The target is a glutathione S-transferase family protein from Alphaproteobacteria.

Target sequence: MIVLHGRNDSTNVQKVLWLFDELGLEYERIDRGASFGGLDTPEYKALNPNSRVPTIEHDGLVMWESHAILRHYARLHPKAGMLPSDPADMLRVDMALDWNHLVLWAGFRLAYLKLATGQAEKGDPAVTAELEAGARNFAGFEWLLGDRPHVGGAAFSIGDIPLAVSVHRYLWMGGSLENWPKVQAWHERVSARPAYAARMIARAS

Starting nanobody, numbered sequentially along the chain: DVQLQESGGGLVQAGGSLRLSCAASGSISSFFVVGWWRQAPGKEREFVARIMNSGSIALADSVKGRFTISIDSAENTLALQMNRLKPEDTAVYYCFAEDIKAYWGQGTQVTVSS

Folding the sequences together gives this model.
Amino acid sequence: MIVLHGRNDSTNVQKVLWLFDELGLEYERIDRGASFGGLDTPEYKALNPNSRVPTIEHDGLVMWESHAILRHYARLHPKAGMLPSDPADMLRVDMALDWNHLVLWAGFRLAYLKLATGQAEKGDPAVTAELEAGARNFAGFEWLLGDRPHVGGAAFSIGDIPLAVSVHRYLWMGGSLENWPKVQAWHERVSARPAYAARMIARAS
Amino acid sequence: DVQLQESGGGLVQAGGSLRLSCAASGSISSFFVVGWWRQAPGKEREFVARIMNSGSIALADSVKGRFTISIDSAENTLALQMNRLKPEDTAVYYCFAEDIKAYWGQGTQVTVSS
């Protein structure tokens, strides 16, 4: 039995829940973090010393770092095709995973926290300026996509999931993709997937 | 605080049509996403159709070609046109809207008899 620790509206938890939907995996999810708390207990720190979510327990193995978890489960389910077999395509997946974490999301994170905690309202000039500054990174995303419909090539893969979560938050905050036609087309494709509606919009438990 | 009210549900024969409408207390066109979800007895609530503030539309595979989602800005309503209804479409249909917070309607029953 897979046990996932983390509230379903966490950016990083949503990445893992999305993959589990794509793989059709059964799991138990325990609410932790933010108002749910439960991260600062000795019991939880024994699982995850960073006091963060997600954390997974599966058959005696304890996992944390959402992108490592994505890679782990995609490898366990190769028939689902969530990892490309071509080495160049797999390199682009790895680039996308790292670049999303270090560049794209990093560029939106502070604006997101201001809105999510109520410290700012939608349309706040500082939030708008932060979104505009972060959106300049979409030039890199356009480059990464190239002429491919997904970062890993023809098929949707784990490389797309964290980018989709970041772009969803950007749009939720009032951002626009009108100046980024490749990213816009890519988002129309990935946001049509059932897991997107379940995890990014309705936030199924 | 936004309130959503569905209407247009009812009983219809298989192959028939219904049009659902959702009225919002706020401006429907100002939401980040608006849409329809449904829940059949004993099943989880599932996605039907949505419109994002970009104008992007998506429908569930099970309803593509049969259902159409639209916004009437003048009437401030979200609509779901449901054609060629099947018994499998029987469910409570919920209007959904999100800006910073998410809001659900009370639901309207759609029953499709064979």

All structures and effects on binding described here are computed, not measured, and may be mistaken.

## Trial 1: F32D and S56A

Combining F32D in CDR1 with S56A in CDR2 decreases predicted affinity sharply. In the parent sequence, F32 rests against the target's helical residues H168, L171 and W172, while S56 only grazes target E188. The variant cannot be placed reliably. A small, charged aspartate probably suits that largely nonpolar patch poorly, though either swap could contribute.

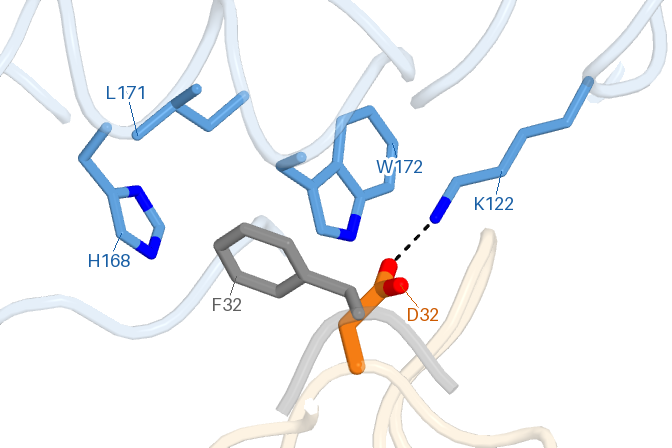
F32D beside target K122, H168, L171 and W172, with the old side chain gray, the new one orange and target residues blue. Here and below, any dashes link polar atoms that lie close in one sampled model; some don't hold up in repeat predictions, and the text doesn't count them.

## Trial 2: S56G and A58S

Two CDR2 swaps, S56G and A58S, bring a large decrease in predicted affinity. A58 normally meets target A192, and no dependable binding mode emerges for the variant. Serine may be too polar for that contact, or glycine may loosen the loop.

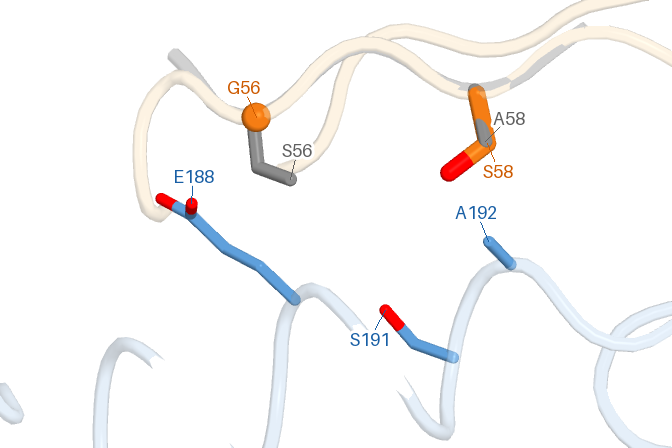
S56G and A58S laid onto the parent's pose, near target E188, S191 and A192.

## Trial 3: F32Y

With F32Y alone, predicted affinity decreases steeply. Tyrosine adds only a hydroxyl to the ring, yet the arrangement of the complex becomes uncertain. The patch formed by target H168, L171 and W172 seems to favor phenylalanine's particular shape and nonpolar edge.

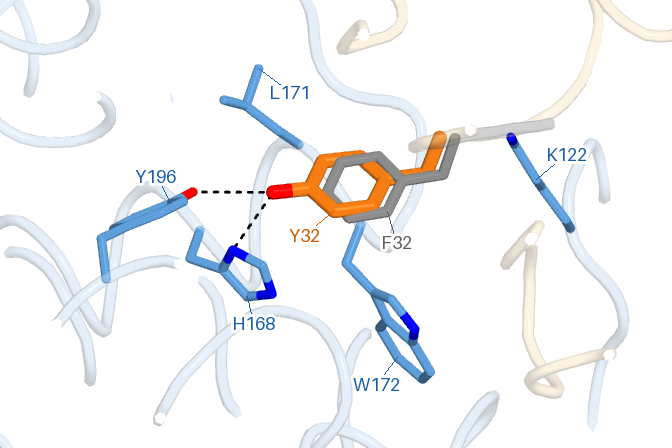
F32Y among target K122, H168, L171, W172 and Y196.

## Trial 4: F32L and M52H

Pairing F32L with M52H in CDR2 greatly decreases predicted affinity. Leucine lacks the flat ring that lay against target W172, and histidine is more polar and less flexible than the methionine beside target H187. Either could matter, and there is no trustworthy pose to consult.

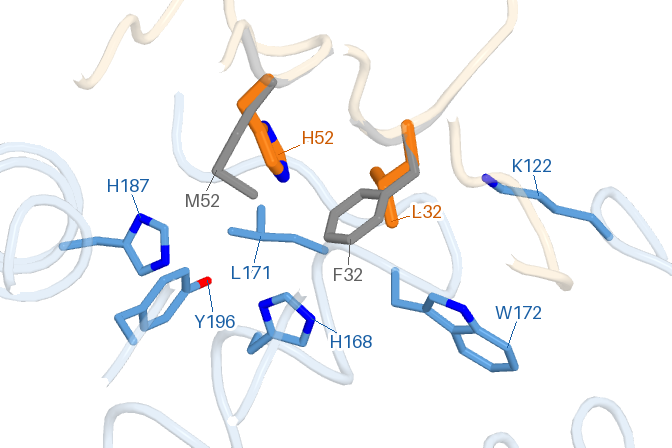
F32L and M52H superimposed on the parent's pose, with target K122, H168, L171, W172, H187 and Y196.

## Trial 5: F31M and I100L

Predicted affinity increases with F31M in CDR1 and I100L in CDR3. Neither residue at position 31 touches the target consistently, and L100 lies against target K122 and W172 just as isoleucine did. Leucine's different branching might fit better, but the contacts do not explain the gain or assign it to one swap. Both enter the parent sequence.

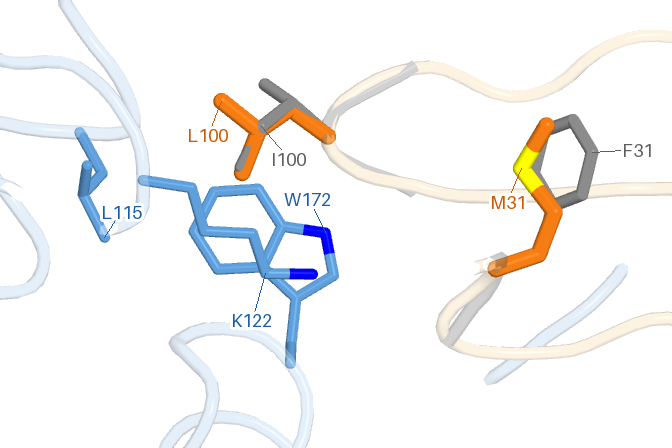
I100L and F31M, shown with target L115, K122 and W172.

## Trial 6: D99E

The CDR3 swap D99E leaves predicted affinity essentially unchanged. D99 forms a salt bridge with K122, in a target loop, whereas the longer glutamate simply leans against it. The backbone hydrogen bond to target W172 survives. Meanwhile, binder E98 gains a salt bridge to target R203 and binder L100 a backbone hydrogen bond to W172, which may compensate. The parent sequence keeps D99.

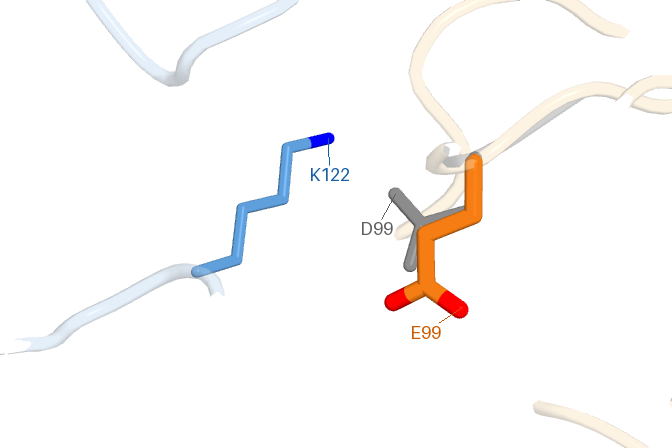
D99E next to target K122.

## Trial 7: S56G and D99G

When S56G accompanies D99G, predicted affinity decreases. Glycine removes both the hydrogen bond that S56 now makes to target E188 and D99's salt bridge to target K122, although the backbone bond to target W172 remains. Binder E98 also trades its hydrogen bond to W172 for a salt bridge to target R203. Lost polar contacts and floppier loops are both plausible causes.

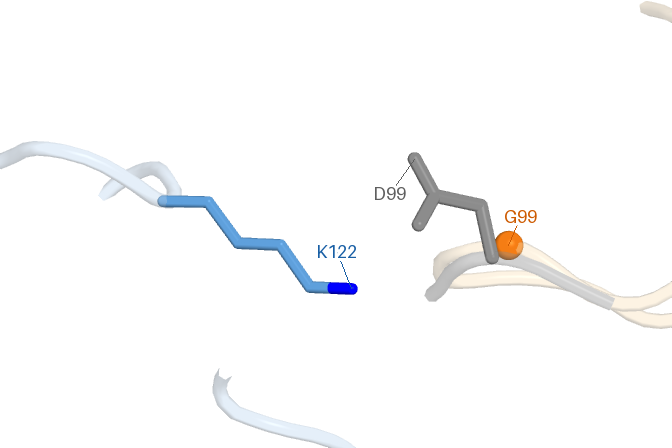
D99G alongside target K122.

## Trial 8: L100F

L100F decreases predicted affinity. Phenylalanine keeps leucine's contacts with target K122 and W172 and also reaches target L115, while binder E98 picks up a salt bridge to target R203. These additions do not account for the decline. The rigid ring may fit less comfortably than leucine despite touching more of the target.

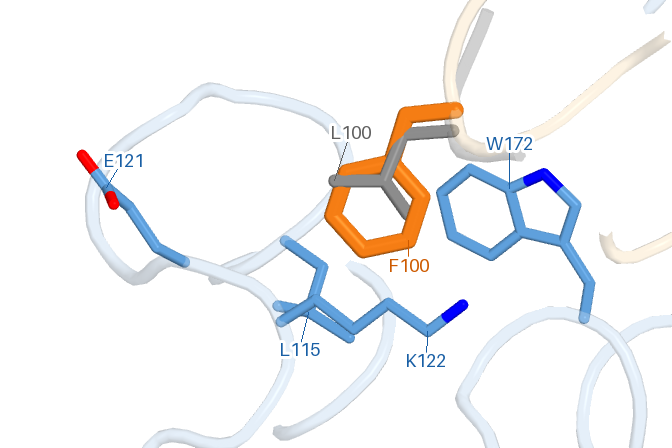
L100F with target L115, E121, K122 and W172.

## Trial 9: N53S and E98S

A large decrease in predicted affinity follows N53S in CDR2 plus E98S in CDR3. In the parent sequence, N53 only brushes target L171, while E98 hydrogen bonds to target W172. Serine may be too short to reach that far, but the variant's placement is too uncertain to tell.

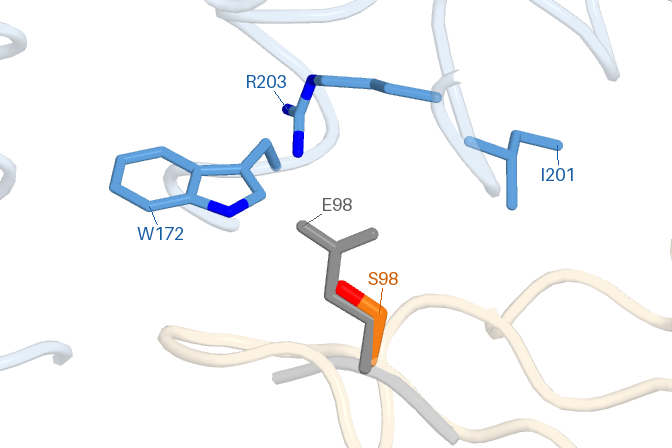
E98S overlaid on the parent's pose, near target W172, I201 and R203.

## Trial 10: E98S and L100M

E98S together with L100M also decreases predicted affinity sharply. S98 gives up the hydrogen bond to target W172 and makes only faint contact with target I201. M100 stays against W172 but loses target K122. Both swaps thin out CDR3's contacts, so the cost may be shared.

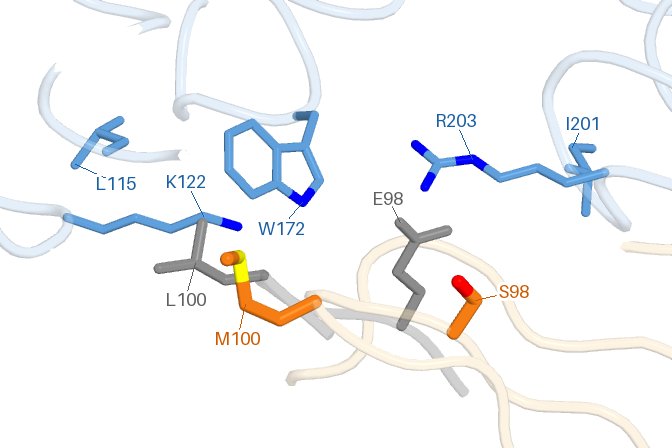
L100M and E98S amid target L115, K122, W172, I201 and R203.

## Trial 11: F96L

With F96L, at the base of CDR3, predicted affinity increases. Phenylalanine touched the target's helical I201 and A202, while leucine keeps only A202, and binder E98 loses its hydrogen bond to target W172. The contacts alone do not explain the gain, though a smaller nonpolar side chain might let this helix settle more easily against the nanobody. F96L joins the parent sequence.

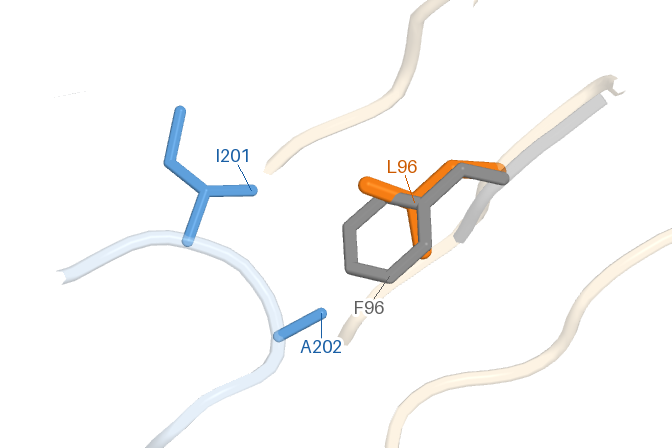
F96L facing target I201 and A202.

## Trial 12: S29L

Predicted affinity stays about level after S29L in CDR1. Neither serine nor leucine makes lasting contact with the target, so the added nonpolar surface apparently has nothing to cover. The swap is not kept.

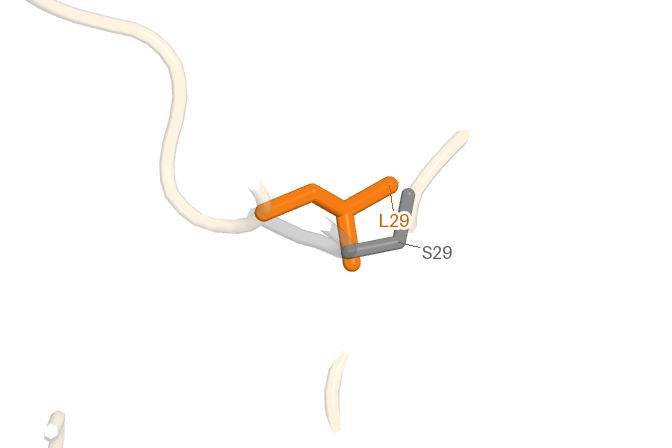
S29L, with no target residue near enough to draw.

## Trial 13: M52Y and N53D

The neighboring CDR2 swaps M52Y and N53D decrease predicted affinity by a wide margin. M52 lies against target H187, N53 has no persistent partner, and the variant finds no convincing position. Tyrosine, like histidine earlier, may fail to mold to the surface as methionine does, but the new negative charge could also be responsible.

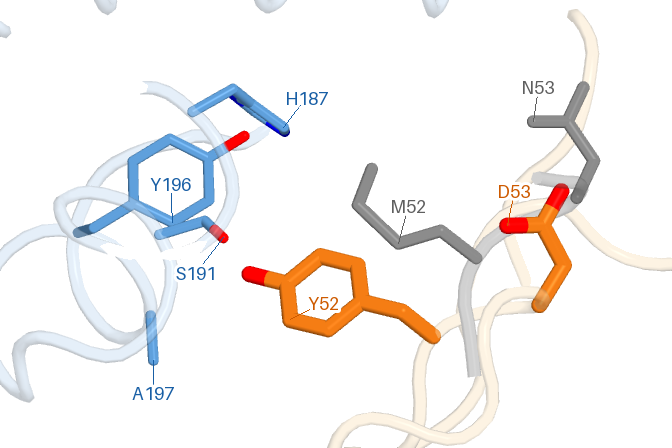
M52Y and N53D near target H187, S191, Y196 and A197.

## Trial 14: F32Y and E98Q

Combining F32Y with E98Q causes a steep decrease in predicted affinity. In the parent sequence, F32 still covers target H168, L171 and W172, and E98 now hydrogen bonds to the backbone of target A202. The variant's binding mode is unresolved. Since F32Y was damaging alone, this says little about glutamine.

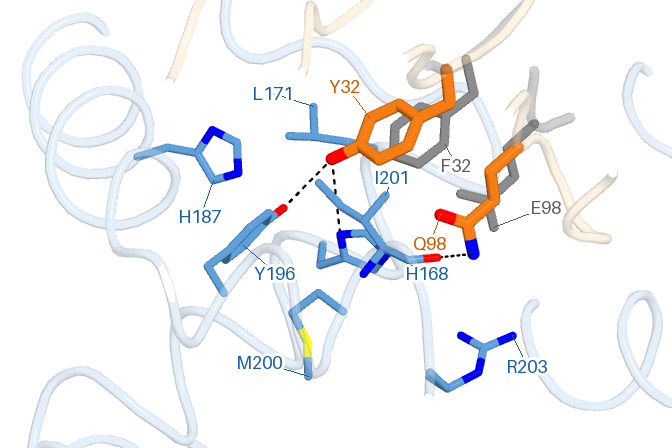
F32Y and E98Q with target H168, L171, H187, Y196, M200, I201 and R203.

## Trial 15: F32Y and E98I

For F32Y with E98I, predicted affinity again decreases greatly. Isoleucine's side chain cannot hydrogen bond to target A202, and no reliable complex emerges. However, tyrosine at binder position 32 could explain the result by itself.

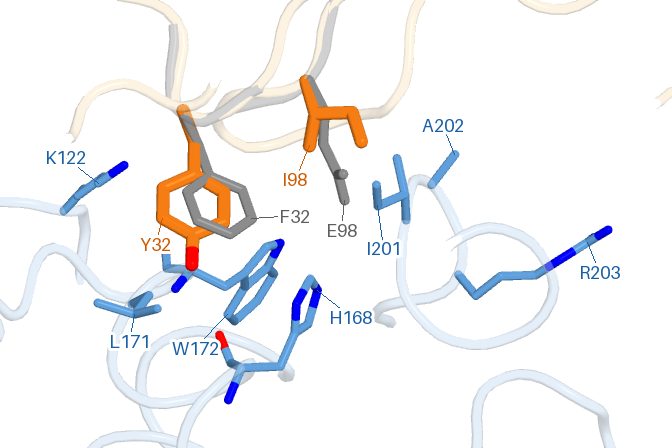
F32Y and E98I placed on the parent's pose, with target K122, H168, L171, W172, I201, A202 and R203.

## Trial 16: E98V

E98V by itself decreases predicted affinity sharply. Valine cannot reproduce glutamate's hydrogen bond to the backbone of target A202, and the model no longer settles on a pose. This position may need a long, flexible side chain with a charged tip, which short, branched valine does not supply.

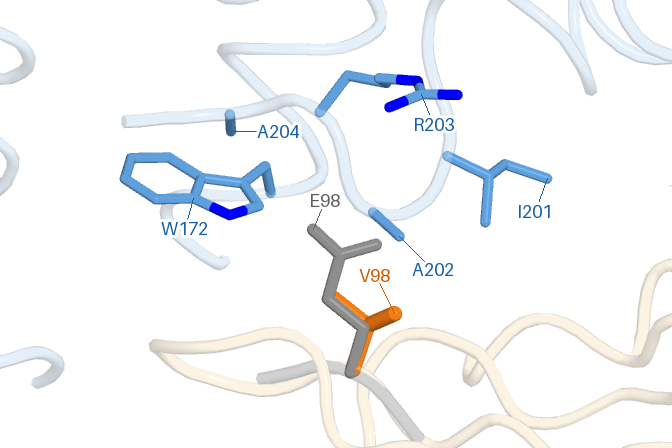
E98V laid onto the parent's pose, beside target W172, I201, A202, R203 and A204.

## Trial 17: E98K and A102V

Predicted affinity increases with the CDR3 pair E98K and A102V. Lysine gives up the hydrogen bond to target A202 and lies along target I201, presumably using its long hydrocarbon stem. A102 sat against A202, while V102 only skims target I201, A202 and S205. Neither swap is tested alone, so neither can take the credit, but a negative charge at binder position 98 is evidently dispensable in this combination. Both are kept.

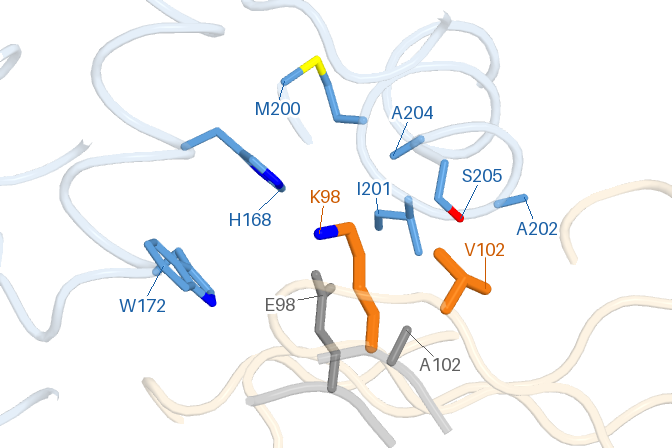
E98K and A102V among target H168, W172, M200, I201, A202, A204 and S205.

## The resulting design

The best design carries F31M, F96L, E98K, I100L and A102V. Its predicted affinity is far higher than at the start, and its interface is modelled with confidence.

Final sequence: DVQLQESGGGLVQAGGSLRLSCAASGSISSMFVVGWWRQAPGKEREFVARIMNSGSIALADSVKGRFTISIDSAENTLALQMNRLKPEDTAVYYCLAKDLKVYWGQGTQVTVSS

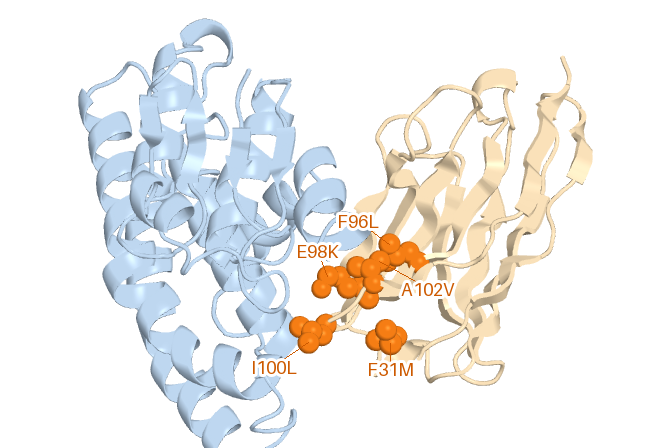
The whole final complex, with the target pale blue, the binder pale orange and side chains that differ from the start as orange spheres.

## What this target wants

The predictions favor nonpolar coverage of two helical patches. Target H168, L171 and W172 take phenylalanine at binder position 32, with leucine at 100 covering W172 and, in the final model, target A116. Target A197, I201 and A202 are covered by binder V33, L96 and K98 and framework residues W37, F47 and W104. Leucine is preferred over phenylalanine at both 96 and 100. Position 98 seems to suit a long, charged side chain, with lysine favored in the company of V102.

Polar contacts complete the modelled interface: binder D99 with target K122 and W172, binder R50 with target S191, binder S56 with target E188, and framework E44 with target R203. Glutamate is tolerated at 99, while R50 and E44 are untested. Binder M52 against target H187 and binder A58 against target A192 appear worth keeping, although they change only in paired swaps.

The predictions argue most directly against tyrosine at binder position 32, valine at 98 and phenylalanine at 100. With less certainty, they also disfavor other replacements for F32, rings at 52, serine at 58 or 98, and glycine at 56 or 99.